# Reshaping a minibinder for a PadR family regulator

Our target is a PadR family transcriptional regulator from Candidatus Bathyarchaeota archaeon.

Target sequence: MGDAVWNSISQSFKDGLLELIILRLVNDGPSQTAKKSELTKQLAKKAGIWLSEFQVLVILKRLEKHGMLKRIPNSQIFGITAHGKEEIYDRVSQMERFIGYVKEGSP

Starting binder: MKEFKKELLEILIDLLEDLVDDGDAGDGDVTEDFIEDLVEEFKEYGPEDVAAAVKFAKKLLKMLKKKGKDPEEIREVAREFKEAVEEQ

Co-folded model of the target and the binder:
């Protein structure tokens, strides 16, 4: 019963983590930008996540479509927007609340 | 699953339009590795979607080997690919 639901939740959680990690890597980059090829290397080096450059580009374009990143024209460099910075904060806050509930079992 | 495939198609079309607008096909962003990764990504959706992706990849490589890029031809190939995947 729970296997199908758990797998769906786990998939969505994984996708959300990839977006959050990429937003954070861009925000921490020079002038709050990052090049696609550097993000691919940083995901492998810092997070142990092995994605192809195509997979990283798809995520970057999704984040741009949603207003969290903006591509610098004629390049593969992406900068974080104010909305993207708010999304980092909001998502971290929600994860902290969830982790707190799970660890404490409810106040 | 159908919603993820549709979103992926929309993103791919946006990427191709950037390629046309930027005129950067010769700078290595669209390579054989890119094409292989594109096809690999569609393996999760089934054999008919893989066949459509392979057909698209072959047309794209053929266009990129030609002298002079034709933006309208690239857009037509992208449209054909979208239709093929959406029809299943």
């Amino acid at each position: 019963m729970g296997d199908a639901v758990w797998n769906s939740i786990s998939q969505s959680f994984k996708d959300g983590l990839l977006e959050l990690i990429i937003l954070r890597l861009v925000n921490d980059g020079p002038s709050q930008t990052a090049k696609k090829s550097e993000l691919t290397k940083q995901l492998a080096k810092k997070a142990g996540i092995w994605l192809s450059e195509f997979q990283v580009l798809v995520i970057l374009k999704r984040l741009e479509k949603h207003g969290m990143l903006k591509r610098i024209p004629n390049s593969q460099i992406f900068g974080i927007t104010a909305h993207g910075k708010e999304e980092i904060y909001d998502r971290v806050s929600q994860m902290e609340r969830f982790i707190g509930y799970v660890k404490e079992g409810s106040p | 699953m159908k919603e993820f495939k549709k979103e992926l198609l929309e993103i791919l079309i946006d990427l191709l339009e950037d390629l046309v607008d930027d005129g950067d096909a010769g700078d290595g962003d669209v390579t054989e590795d890119f094409i292989e990764d594109l096809v690999e990504e569609f393996k999760e959706y089934g054999p008919e979607d893989v066949a459509a992706a392979v057909k698209f990849a072959k047309k794209l490589l053929k266009m990129l080997k030609k002298k002079g890029k034709d933006p309208e031809e690239i857009r037509e190939v992208a449209r054909e690919f979208k239709e093929a995947v959406e029809e299943q």

Every structure and outcome here is a computational prediction, and none comes from an assay.

## Helix 1 acids and the patch around the target's F54

We begin with D18E+L38A. On binder helix 1, D18 forms salt bridges with the target's K61 and R71; on helix 3, L38 rests against the target's F54. If the binder takes on both substitutions, its engagement will likely be impaired. No reliable complex emerges. A longer acid might misalign the bridges, or alanine might leave a gap.

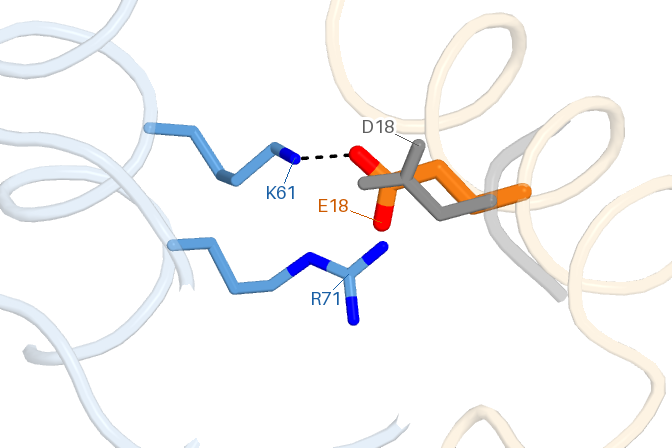
D18E, with the old side chain gray, the new one orange, and the target's K61 and R71 blue. Here and below, any dashes link polar atoms that lie close in one sampled model; the text counts only contacts that most of the models share.

Next is D21E, at a helix 1 position without steady target contact. Basically, it pushes predicted binding neither up nor down, so the starting design remains the current lead. The variant's placement is uncertain, leaving no contacts to interpret.

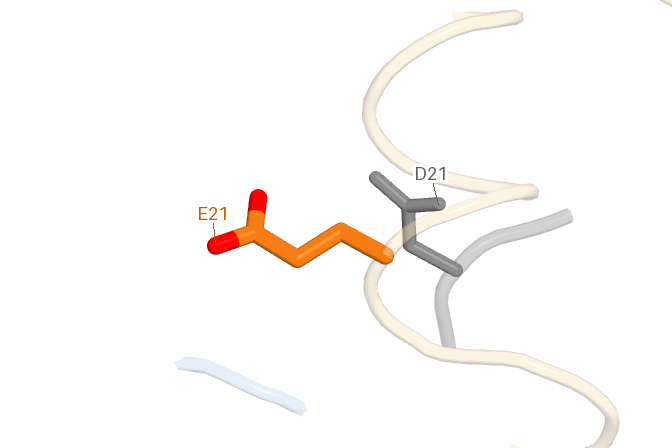
D21E, with no target residue close enough to draw.

Now take D22E+F34E. Binder D22 pairs with the target's R71, and binder F34 leans on the target's F54. The predicted effect on the binder's hold? Looser. The complex is unresolved, but putting a charge where two aromatic rings met is plausibly costly.

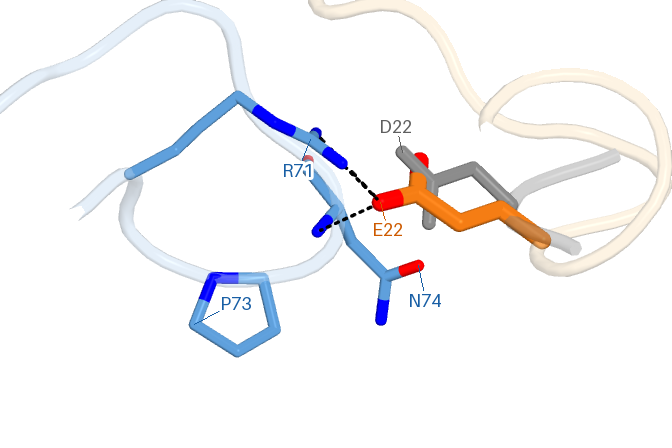
D22E beside the target's R71, P73 and N74.

In F4N+L12W+D22E, the old residues respectively graze the target's D15, touch its F54 and bridge to its R71. When these substitutions enter the current lead, modelled binding is weakened, with no dependable geometry. Tryptophan may be too bulky, though D22E also recurs, and neither is tested alone.

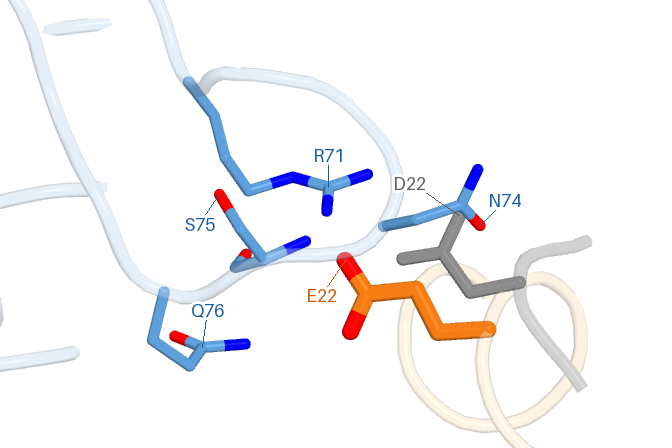
D22E, laid onto the earlier design's pose, near the target's R71, N74, S75 and Q76.

D18S+F34L+D37N replaces the acid between the target's K61 and R71, plus two neighbours of its F54. If the binder adopts this set, engagement is expected to suffer. Its position is unclear; losing the salt bridges is one possible cause.

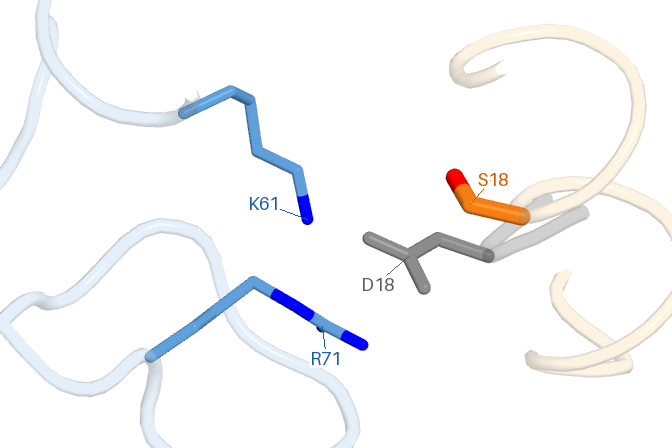
D18S, laid onto the earlier design's pose, with the target's K61 and R71.

What about D37S alone, where the aspartate lies against the target's F54? Basically, it pushes computed binding downward, and we keep the starting design. No trustworthy contacts are available to explain why.

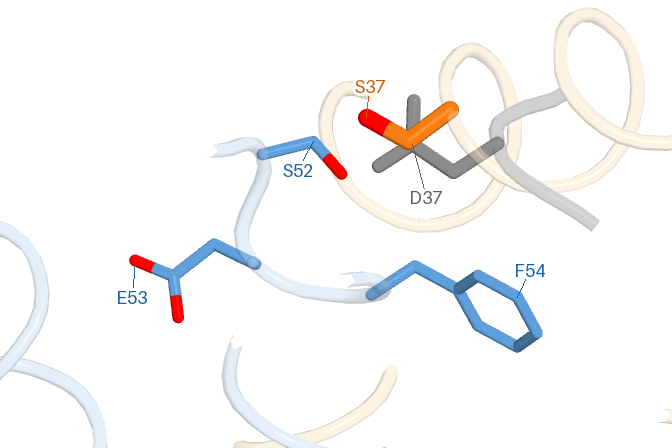
D37S beside the target's S52, E53 and F54.

## Along the target's helix, from F54 to R62

Our next change is I11T+L38M. On helix 1, I11 touches the target's V58, K61 and R62, while L38 on helix 3 meets the target's F54. The predicted hold? Far tighter, and this variant becomes the current lead.

Binder T11 now meets the target's L57, V58 and K61, and M38 keeps its predecessor's contact. Binder E7, L8 and F34 gain the target's V58, F54 and E53, respectively. Binder D18 escapes the like charge of the target's E64, although binder D29 loses its hydrogen bond to the target's Q76. Perhaps smaller threonine and flexible methionine let the helices settle differently, but we cannot credit either alone.

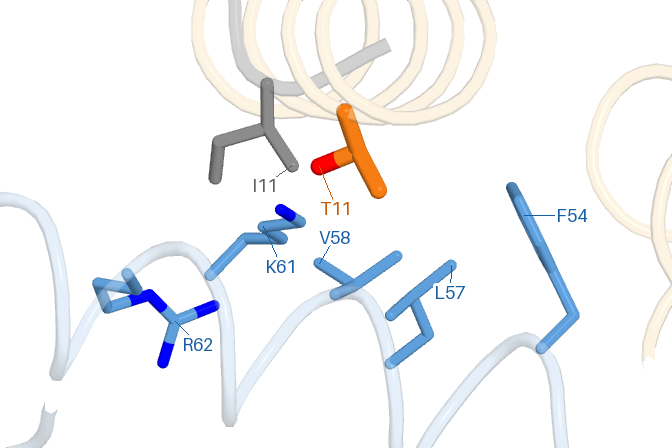
I11T among the target's F54, L57, V58, K61 and R62.

On that background comes D21E+D37G+V77L. Binder D37 now touches the target's S52, while binder D21 and V77, the latter on helix 5, have no steady partner. When the trio is introduced, predicted binding improves, and we carry it forward.

Binder E21 bridges to the target's R71, and binder G37 only brushes the target's S52 and F54. Binder D33 gains a hydrogen bond to the backbone of the target's E53, despite their like charges. Glutamate's reach may help, but D21E alone made little difference earlier, so any benefit probably depends on context.

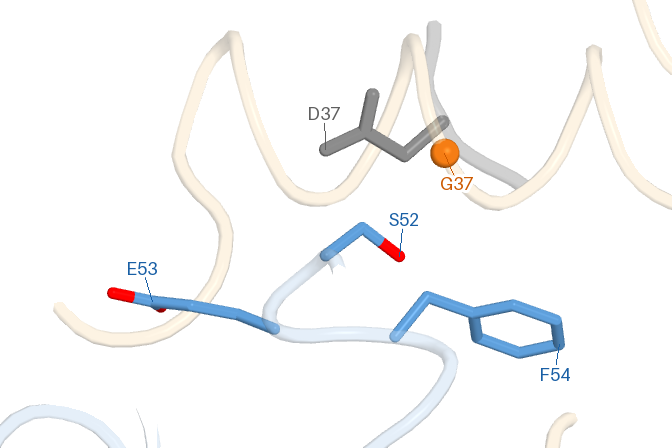
D37G beside the target's S52, E53 and F54.

Consider E7Y. This helix 1 glutamate touches the target's V58 and pairs with its R62. If the binder takes on tyrosine here, engagement will likely be severely impaired. No clear arrangement is predicted, and the probable reason is that a bulky, neutral ring cannot replace the salt bridge.

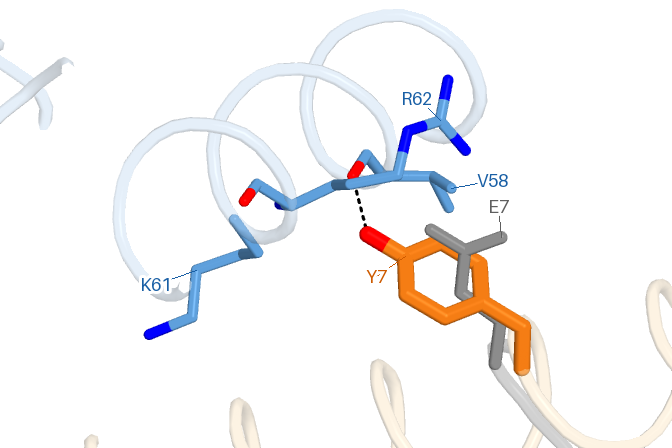
E7Y near the target's V58, K61 and R62.

Now F34A+E40R+V54Y. Binder F34 nestles against the target's E53, F54 and L57; binder E40 and V54 lack steady target contacts. Basically, this pushes predicted binding sharply downward.

Binder A34 just skims the target's F54. Binder L8 loses the target's V58, binder L12 loses the target's F54, and binder D33 loses its hydrogen bond. Removing the ring may loosen the whole patch, though the other substitutions could contribute.

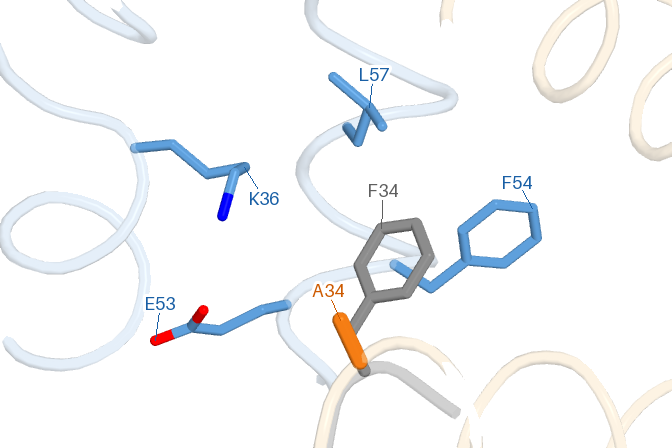
F34A with the target's K36, E53, F54 and L57.

The next change, F34D+D49L, replaces that same ring and a helix 4 aspartate with no regular target partner. The modelled hold? Far looser, without a settled complex. Aspartate would plausibly forfeit nonpolar packing and repel the target's E53.

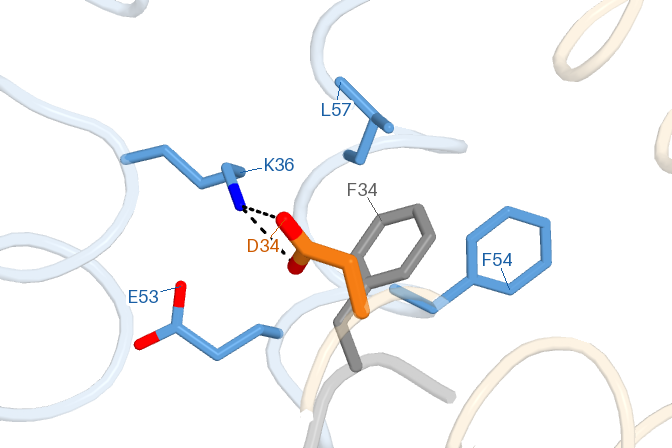
F34D with the target's K36, E53, F54 and L57.

## The target's N74 to Q76 loop and the surface near L57

We turn to D22M. Binder D22 bridges to the target's R71, touches its N74 and hydrogen bonds to that residue's backbone. When methionine is introduced, computed binding improves, and this becomes the current lead.

M22 gives up those polar bonds and lies along the target's N74, S75 and Q76. Binder E21 takes over the backbone hydrogen bond, and binder D18 gains one to the target's Q76. With both these acids already serving the target's R71, position 22 seems better spent on packing.

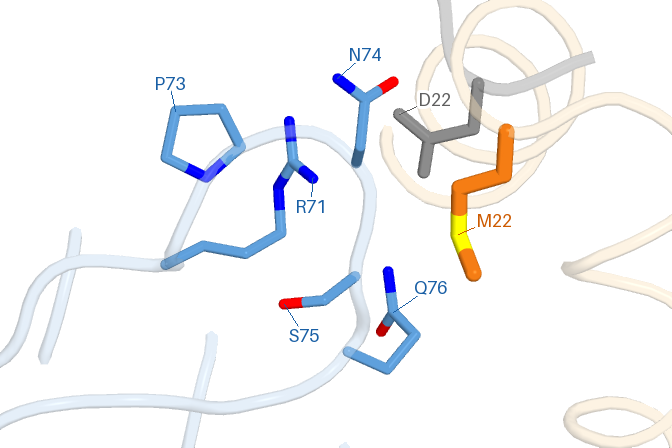
D22M beside the target's R71, P73, N74, S75 and Q76.

D27K+F34D+Q88N changes two binder residues without steady target contacts, plus the ring touching the target's E53, F54 and L57. If the binder accepts all three, engagement is predicted to fall steeply. No reliable placement results, and suspicion again falls on exchanging the ring for a charge.

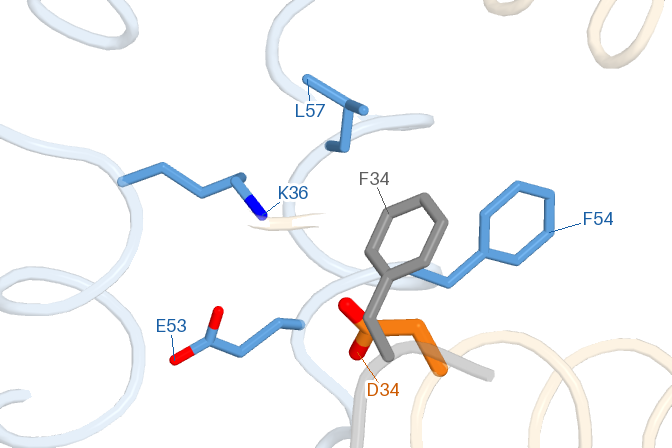
F34D among the target's K36, E53, F54 and L57.

Next is L15I, where the helix 1 leucine rests on the target's L57. Basically, expected binding goes down. I15 keeps that contact and adds the target's K61, but binder E7 and L8 lose the target's V58, and binder T11 trades the target's L57 for K61. Branching nearer the backbone may shift the helix, outweighing a new salt bridge between binder D29 and the target's K36.

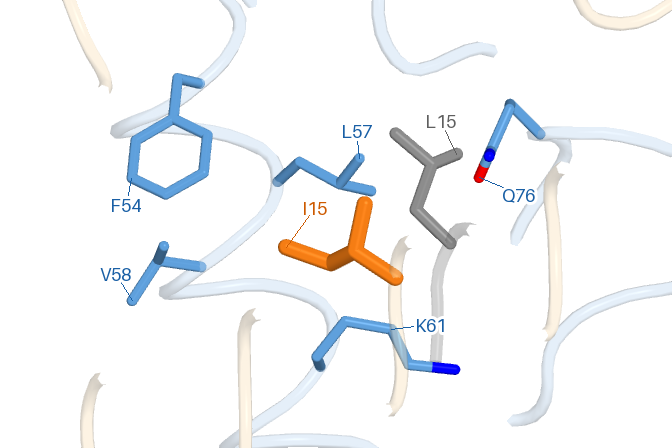
L15I near the target's F54, L57, V58, K61 and Q76.

Here is D29T, on helix 2. The aspartate touches the target's Q76 and shares a backbone hydrogen bond with its K36. The predicted hold? Far looser. The geometry is uncertain, but branched, neutral threonine might disturb the local backbone or lose attraction to the lysine.

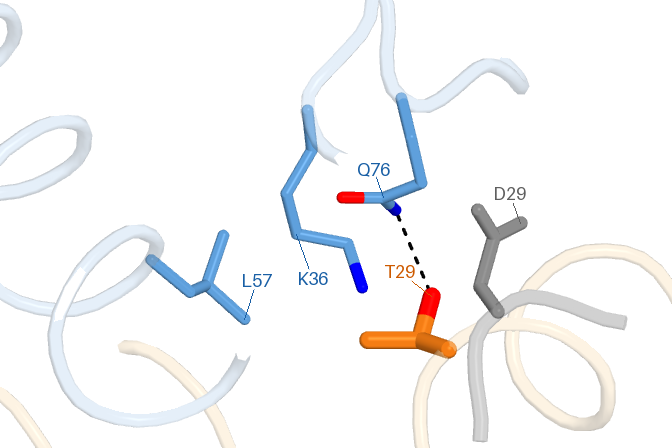
D29T with the target's K36, L57 and Q76.

Now F34D+V50I. Binder F34 meets the target's E53, F54 and L57, while V50 on helix 4 has no steady partner. When this pair enters the current lead, modelled binding is greatly weakened, with no convincing complex. F34D fares badly with each set of companions, which strongly implicates it without isolating it.

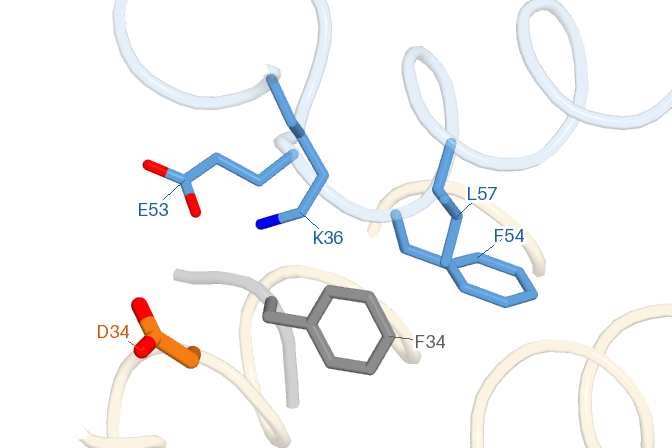
F34D, laid onto the earlier design's pose, with the target's K36, E53, F54 and L57.

## The whole interface

The best design carries I11T+D21E+D22M+D37G+L38M+V77L. It is predicted to bind far better than the start, through a confidently modelled interface.

Its sequence: MKEFKKELLETLIDLLEDLVEMGDAGDGDVTEDFIEGMVEEFKEYGPEDVAAAVKFAKKLLKMLKKKGKDPEEIRELAREFKEAVEEQ

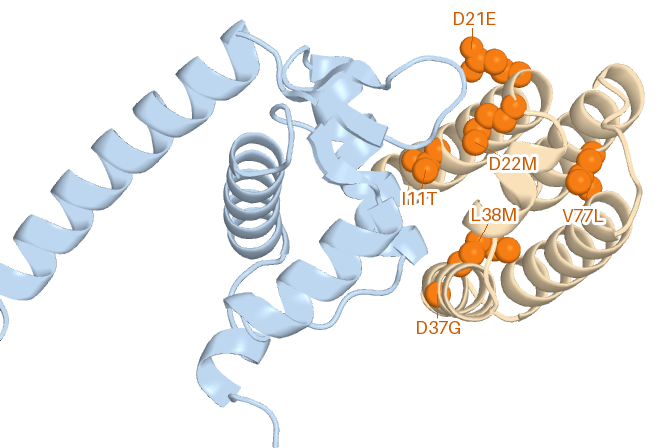
The final complex, with the target pale blue, the binder pale orange, and side chains that differ from the start as orange spheres.

So what does this target want? The predictions favor a largely nonpolar cover for its F54, L57 and V58, supplied by binder L8, L12, L15 and aromatic F34, together with small T11 and flexible M38.

Around that patch, they favor binder acids facing target bases: E7 for R62, E10 for K65, D18 for K61 and R71, and E21 for R71. They also favor methionine at binder position 22 along the target's loop, and aspartate at 29 beside its K36 and Q76.

And they argue against tyrosine at binder position 7, isoleucine at 15, threonine at 29 and, although it is only ever tested in combination, a small or acidic residue at 34.